# Editing a nanobody against a Roadblock/LAMTOR2 domain protein

The surface this nanobody covers combines a largely hydrophobic helix face, the exposed edge of a β-strand, and the loop between them. It belongs to a Roadblock/LAMTOR2 domain-containing protein from Zoogloeaceae. All structures and binding outcomes here are computed, not measured.

Target sequence: MSAQHALQQVLHTPNVLGYVLCGADGQVVARDGRETDALTGVLVHFTRVAGQFGQRFGLDSFHEAQIHGKPLTVLCLPWQGGALGVVLDSRARLAEVALTVRRAMDGE

Starting nanobody: EVQLVESGGGLVQAGGSLRLFCAASGFTFSDFHTAWLRQAPGKRREWVALIFDNDILVYADSVKDRFTISRDNAKNTVSLQMNSLKPEDTAIYFCARDNDDVPGLWGQGTQVTVSS

Backbone model:
Amino acid sequence: MSAQHALQQVLHTPNVLGYVLCGADGQVVARDGRETDALTGVLVHFTRVAGQFGQRFGLDSFHEAQIHGKPLTVLCLPWQGGALGVVLDSRARLAEVALTVRRAMDGE
Amino acid sequence: EVQLVESGGGLVQAGGSLRLFCAASGFTFSDFHTAWLRQAPGKRREWVALIFDNDILVYADSVKDRFTISRDNAKNTVSLQMNSLKPEDTAIYFCARDNDDVPGLWGQGTQVTVSS
């Protein structure tokens, strides 16, 4: 199962508007769907801030993060040294989306 | 002088609520990302919640739907509302700020103890 196939499953999940996949350096590796410019900014900021706090305070990476911006919610998960961000409609059921994304990532 | 002072910690029974406050002097929270971190005895320090300078909120999975981070720009404070507390939430809670332009800053912490 290719990474591209897993990302298509994510994109076709109900109430998912789009995704952005960033590498460890914050560079965009892939993106598709809507609202991905705003998502990219949020994901890069989150990744940088989490890295800086982690170095200063000895923190592990987030296992999963919910980023609540108005009007959009972003679900952020670690992926292959980087991060996958998923933009969600307000109607999204966050737990179901997170489970679907993790199942898709495991099929890699 | 630039400093952060945490307050609001204490002893609470499981299922209870507590509100932590972080007061800033010498800088304005709205210019920074601010985080609540915690460290339980014998464990590494971990993320709890983060508020960006543009009001984006981030929560660790372990506290989602139970904790709420907020910033009051008029009072220049950041707070953490903690509901449905569990014994595993017992820790010293630290307020920390950072941005790209100045060094990070953190307080001395406030103890939260949740009894079963």

Numbering is sequential along each chain, with no antibody scheme. Edits always refer to the binder. Each candidate is built from and compared with the template, the best design so far.

## F52M

Problem: What happens when Phe52 in CDR2 becomes methionine?

Solution: Predicted affinity increases, and this candidate becomes the template. Phe52 rests against target His45 and Phe46; Met52 keeps both and reaches Val49, perhaps because a flexible chain follows the helix better than a rigid ring. Binder Asp53 gains a hydrogen bond to target His45, although binder Tyr59 loses its backbone bond to target Gln66.

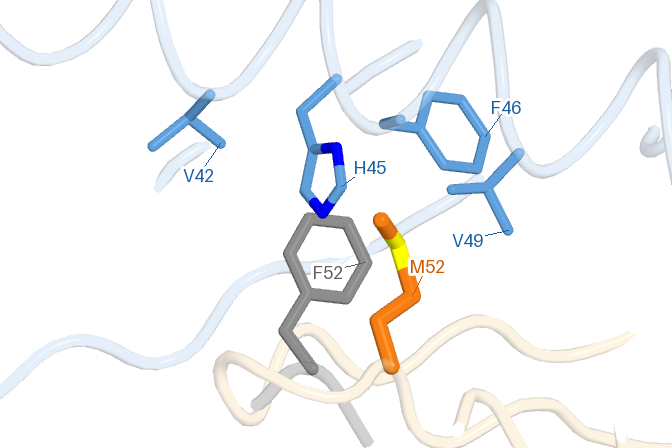
F52M beside target His45, Phe46 and Val49, with the old side chain gray, the new one orange and the target's residues blue. The close-ups each come from a single predicted structure, whose polar contacts are dashed; the discussion ignores those that don't recur across predictions.

## F29L and M52F

Problem: How does the design fare with leucine at 29 in CDR1 and phenylalanine back at 52?

Solution: It ranks lower, so the template stays. No reliable binding arrangement emerges. Reverting Met52 gives up an earlier gain, but the starting design docks with Phe52. Phe29 has no steady target contact, so its replacement may disturb the loop's internal support.

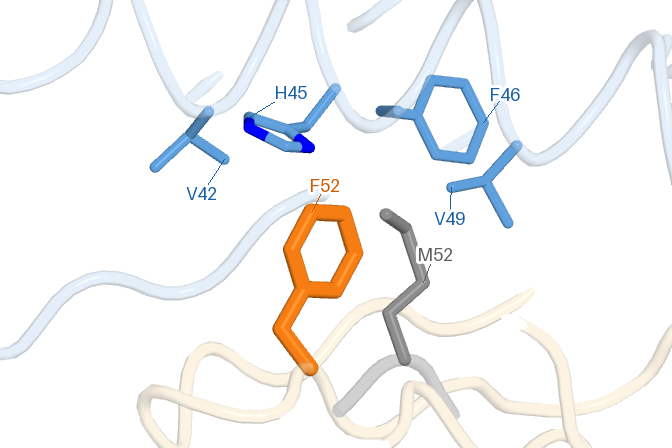
M52F near target His45, Phe46 and Val49.

## A35E and V58Y

Problem: What follows from glutamate at 35 in CDR1 together with tyrosine at 58 in CDR2?

Solution: A far weaker binder is expected, and both edits are dropped. In the template, Ala35 touches target Phe53, and Val58 meets target Phe46 and Ala65. The candidate cannot be placed with confidence. A buried charge or a crowded ring could be responsible.

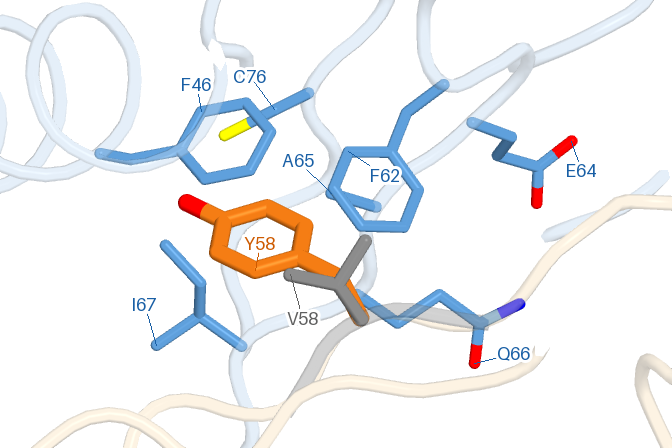
V58Y near target Phe46, Ala65 and Ile67, with the candidate laid onto the earlier design's pose.

## I56L and Y59S

Problem: Within CDR2, Ile56 becomes leucine and Tyr59 becomes serine. How does this rank?

Solution: It ranks higher, and both edits enter the template. Leu56 retains isoleucine's contacts with target Val42 and Ile67. Where Tyr59 only grazes target Glu64, Ser59 forms a backbone hydrogen bond with target Gln66. Binder Leu57 and Asp61 also gain backbone bonds, to target His68 and Glu64. Better pairing along the strand edge plausibly explains the gain, though neither edit is tested alone.

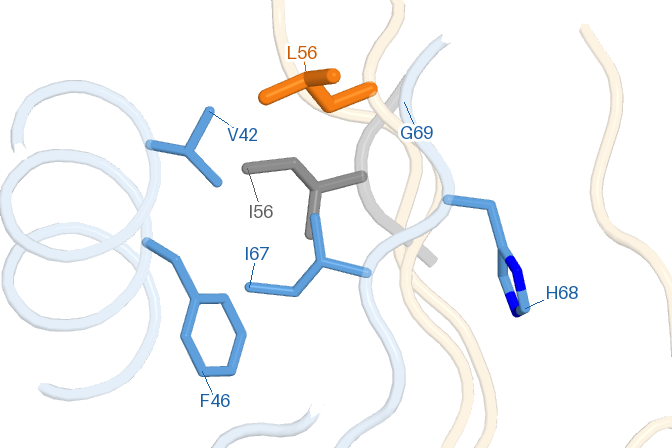
I56L beside target Val42, Phe46 and Ile67.

## M52L

Problem: What does leucine do in place of Met52 in CDR2?

Solution: Predicted affinity is essentially unchanged, and the template keeps methionine. Leu52 holds target His45 and Val49 while losing Phe46. Either aliphatic side chain seems adequate for this stretch of helix.

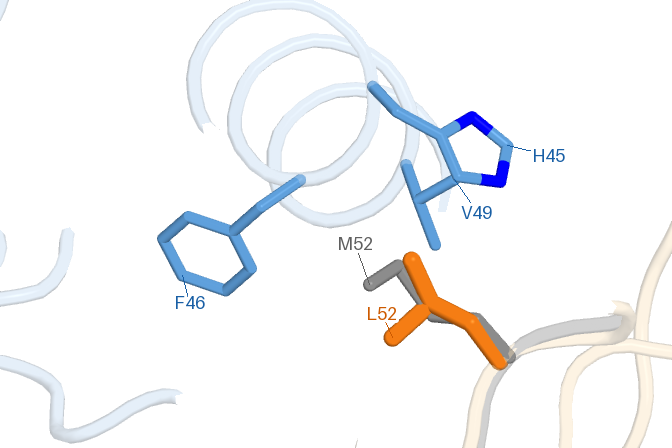
M52L against target His45, Phe46 and Val49.

## D53W

Problem: Suppose Asp53 in CDR2 becomes tryptophan. Which way does the prediction move?

Solution: Predicted affinity decreases, so Asp53 stays. Aspartate hydrogen-bonds to target His45, whereas tryptophan only brushes it. The large ring apparently offers too little packing to repay the lost polar interaction.

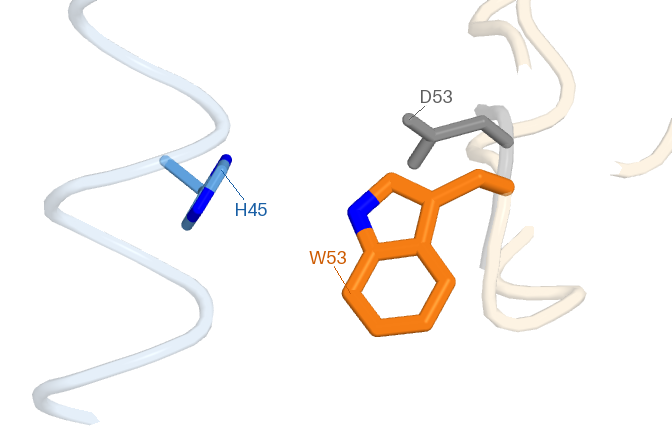
D53W next to target His45.

## V58T

Problem: How does threonine compare with the similarly shaped Val58 in CDR2?

Solution: The candidate ranks lower and is set aside. Val58 sits against target Phe46 and Ile67. Thr58 keeps Phe46, trades Ile67 for Phe62 and Ala65, and hydrogen-bonds to the backbone of target Glu64. Meanwhile, binder Leu57 and Ser59 lose their backbone bonds to the strand edge. The new hydroxyl may be satisfied at the expense of that pairing.

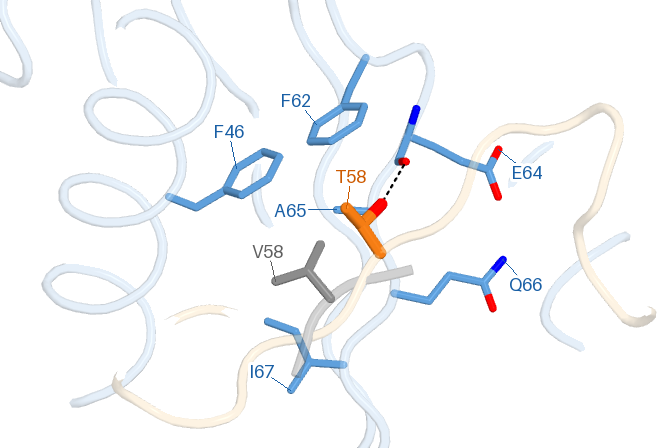
V58T among target Phe46, Phe62, Glu64, Ala65 and Ile67.

## H33A

Problem: What is the effect of trimming His33 in CDR1 to alanine?

Solution: The candidate is expected to be a weaker binder, and histidine is retained. His33 spans target Val49 and Phe53, while alanine reaches only Phe53. Binder Met52 also loses Val49, suggesting that the ring both covers the helix and supports its neighbor.

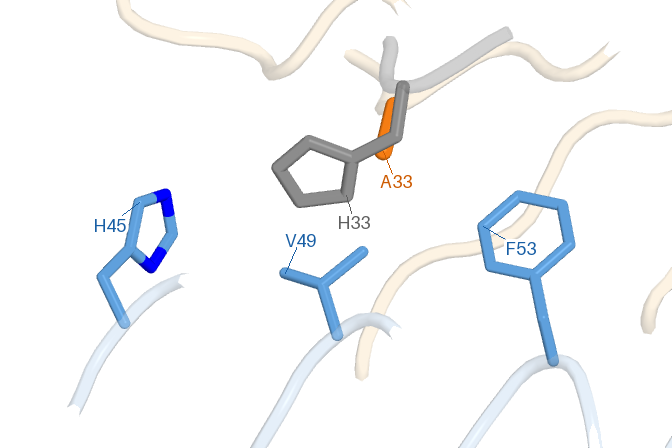
H33A facing target Val49 and Phe53.

## V58L and G104N

Problem: Leucine replaces Val58 in CDR2, and asparagine replaces Gly104 in CDR3. What results?

Solution: Predicted affinity decreases, leaving the template in place. Leu58 keeps valine's partners, target Phe46 and Ile67. Asn104 goes beyond glycine's marginal contact, bonding to the backbone of target Arg56 and leaning on Phe57. However, binder Leu50 loses target Phe46, and binder Asp53 loses its bond to His45. These losses may outweigh the gains, but cannot be assigned to either edit.

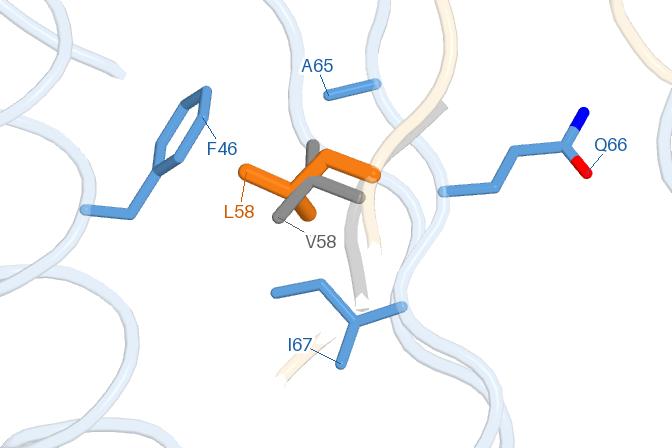
V58L near target Phe46 and Ile67.

## M52Q and L105I

Problem: Where does a candidate with glutamine at 52 in CDR2 and isoleucine at 105 in CDR3 rank?

Solution: It ranks lower, and neither edit is kept. Binder Gln52 only skims target His45, Phe46 and Val49, all of which methionine covers. Position 105 stays at the fringe of target Phe57 with either residue. A polar amide on a hydrophobic patch is the likelier cause, though it is not isolated.

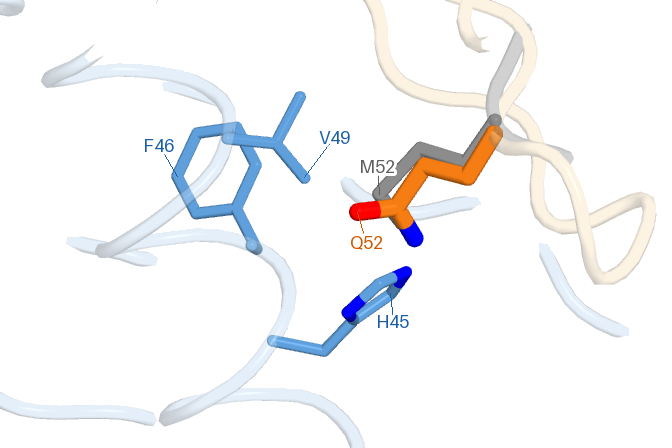
M52Q beside target His45, Phe46 and Val49.

## V58I and R97G

Problem: What comes of pairing isoleucine at 58 in CDR2 with glycine at 97 in CDR3?

Solution: Predicted affinity decreases sharply, so the template stands. The candidate has no trustworthy docked structure. Isoleucine adds bulk where Val58 meets target Phe46 and Ile67. Arg97 hardly reaches target Phe53 and Phe57, but glycine could loosen CDR3. Either change might be at fault.

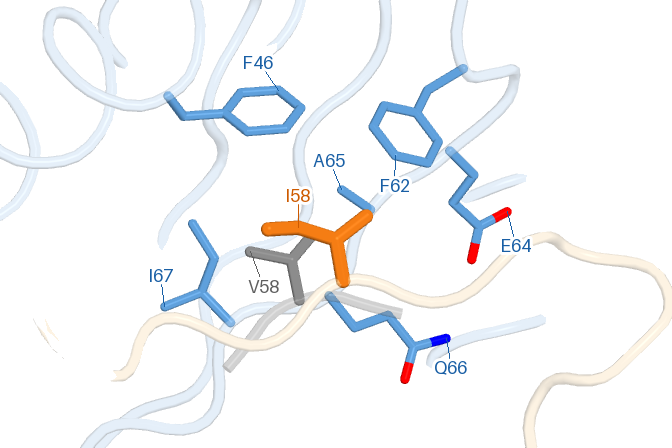
V58I near target Phe46, Ala65 and Ile67.

## V102Y

Problem: How does the design respond when Val102 in CDR3 becomes tyrosine?

Solution: It ranks about the same, and valine stays. Both residues hydrogen-bond to target Arg56 through their own backbone. That bond needs no particular side chain, which probably explains why the ring makes little difference.

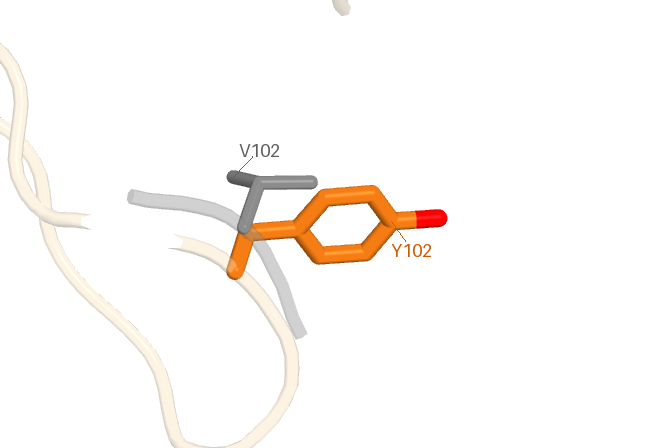
V102Y, with no target residue close enough to be drawn.

## T34P and D98Y

Problem: Thr34 in CDR1 becomes proline, and Asp98 in CDR3 becomes tyrosine. What is expected?

Solution: A much weaker binder is expected, and the pair is discarded. Its placement on the target is uncertain. Tyrosine removes the salt bridge from Asp98 to target Arg56 and adds bulk beside target Phe53. Thr34 scarcely contacts Phe53, but proline could distort the binder's backbone there. The two effects cannot be separated.

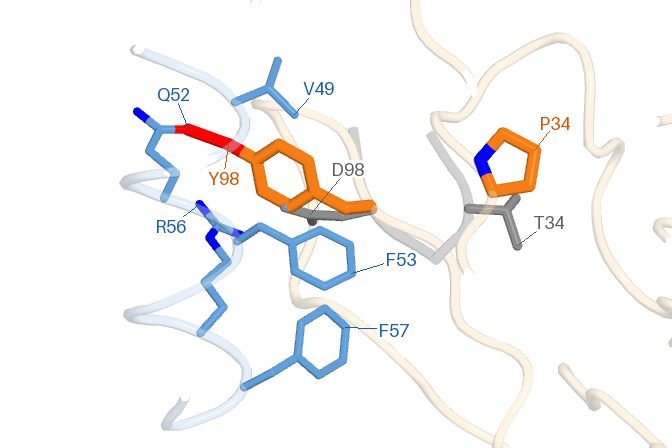
D98Y and T34P near target Phe53, Arg56 and Phe57.

## V58F and N99Q

Problem: How do phenylalanine at 58 in CDR2 and glutamine at 99 in CDR3 fare together?

Solution: The candidate ranks lower, so neither carries forward. Phe58 adds target Ala65 to valine's contacts with Phe46 and Ile67, but binder Asp53 and Leu57 lose their hydrogen bonds to target His45 and His68. Gln99 also lacks the backbone bond that Asn99 makes to target Arg56. Extra hydrophobic contact seems not to compensate.

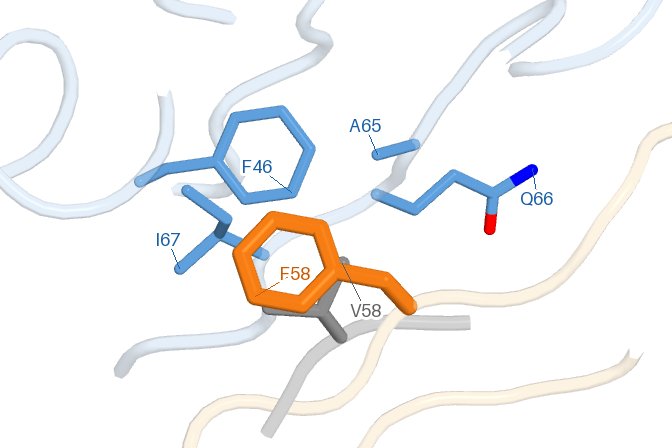
V58F against target Phe46, Ala65 and Ile67.

## A35M and A96Y

Problem: Two alanines change, to methionine at 35 in CDR1 and tyrosine at 96 in CDR3. What happens?

Solution: Predicted affinity increases greatly, making this the new template. Ala35 touches only target Phe53, while Met35 also reaches Phe57. Position 96 switches from target Phe57 to Phe53.

The whole binder shifts. Its Trp47 gains target Phe57, its Asn54 gains His45, and its Leu56 gains Phe46, while the salt bridge from binder Arg44 to target Asp60 disappears. Larger side chains probably fill space around the target's phenylalanines, but the credit belongs to the pair.

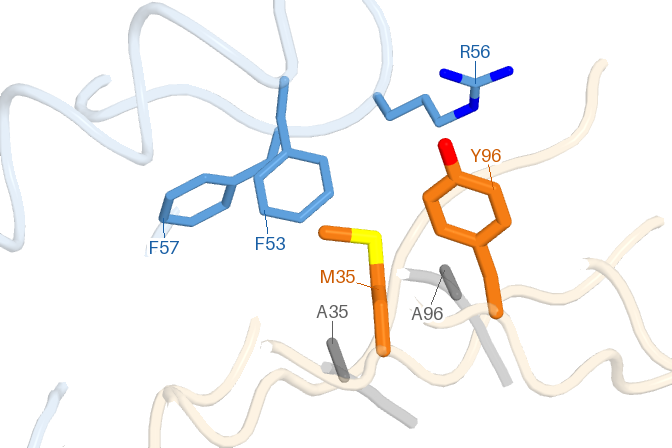
A96Y and A35M around target Phe53, Arg56 and Phe57.

## M52L and N54D

Problem: On this template, what do leucine at 52 and aspartate at 54 do in CDR2?

Solution: Predicted affinity holds level, and the template is unchanged. Leu52 keeps target Phe46 and Val49 but gives up His45, which Asp54 touches just as Asn54 does. Leucine again appears a workable substitute for methionine.

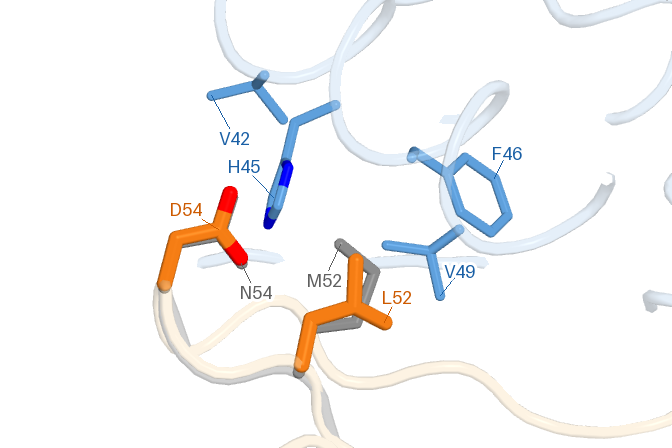
M52L and N54D near target His45, Phe46 and Val49.

## L57I

Problem: What follows when Leu57 in CDR2 becomes its isomer, isoleucine?

Solution: The candidate ranks far lower, and leucine remains. Both residues make a backbone hydrogen bond with target Gln66. Elsewhere, binder Trp47 loses target Phe62, Asn54 loses His45, and Leu56 loses Gln66. Branching closer to the backbone may alter how CDR2 sits, but the contacts do not fully explain so large a drop.

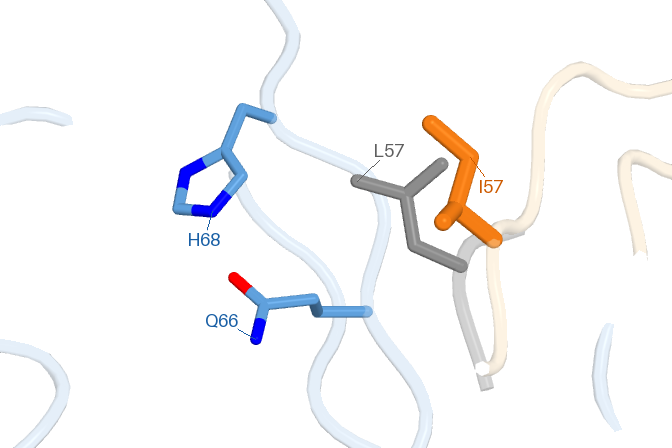
L57I beside target Gln66 and His68.

## N54D

Problem: What does aspartate at 54 in CDR2 do on its own?

Solution: It is expected to bind about as well as the template, which keeps Asn54. Asparagine lies against target His45, whereas aspartate only grazes His45, Val42 and Ile67. This contact appears to contribute little.

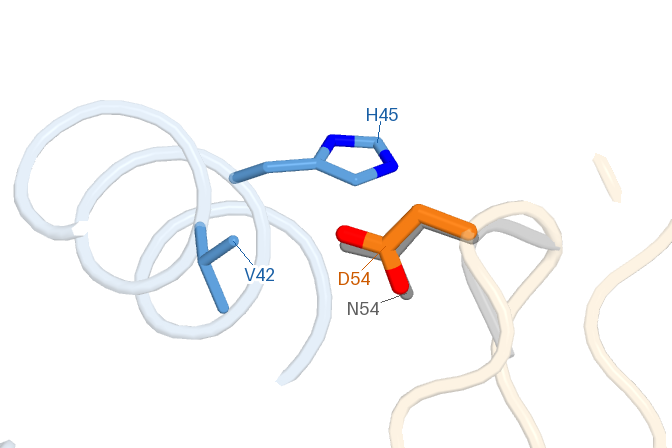
N54D near target Val42 and His45.

## L56M and S59Y

Problem: How does CDR2 fare with methionine at 56 and tyrosine restored at 59?

Solution: Predicted affinity decreases, and both edits are dropped. Met56 keeps leucine's contacts with target Phe46, Ala65, Gln66 and Ile67, and adds Cys76. Tyr59, however, lacks the backbone bonds that Ser59 makes with target His63 and Glu64, and binder Asp61 loses its bond to target Ser61. Poorer strand pairing is a plausible cause, though tyrosine's role is not isolated.

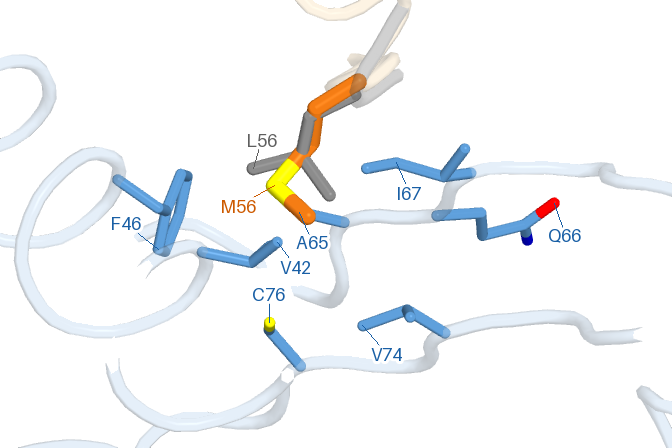
L56M among target Phe46, Ala65, Ile67 and Cys76.

## What this target wants from a binder

The best design overall carries A35M, F52M, I56L, Y59S and A96Y. It ranks far higher than the start, and its predicted interface is moderately confident.

Final nanobody: EVQLVESGGGLVQAGGSLRLFCAASGFTFSDFHTMWLRQAPGKRREWVALIMDNDLLVSADSVKDRFTISRDNAKNTVSLQMNSLKPEDTAIYFCYRDNDDVPGLWGQGTQVTVSS

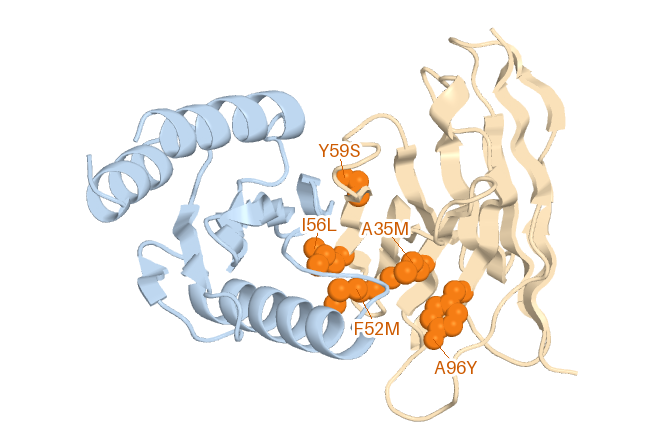
The whole final complex, with the target pale blue, the binder pale orange and side chains that differ from the start as orange spheres.

On the helix and adjoining loop, the predictions favor generous hydrophobic cover. Binder Met35 and Tyr96, introduced together, join His33, Trp47 and Leu50 around target Phe53 and Phe57. Over target Phe46 and Val49, binder position 52 does best with methionine or leucine. Binder Asp53 supplies a useful hydrogen bond to target His45.

Along the strand edge, the predictions favor backbone pairing, with binder Leu57 bonded to target Gln66 and Ser59 to His63 and Glu64. Leu56 and the compact Val58 provide the hydrophobic contact alongside. Every candidate replacing Val58 ranks lower, although only threonine is tested alone.

The predictions argue against alanine at binder position 33, tryptophan at 53 and isoleucine at 57. From paired edits, they more tentatively disfavor charge at 35, glutamine at 52 and tyrosine at 59. Above all, they favor added packing that keeps CDR2 paired with the target's strand.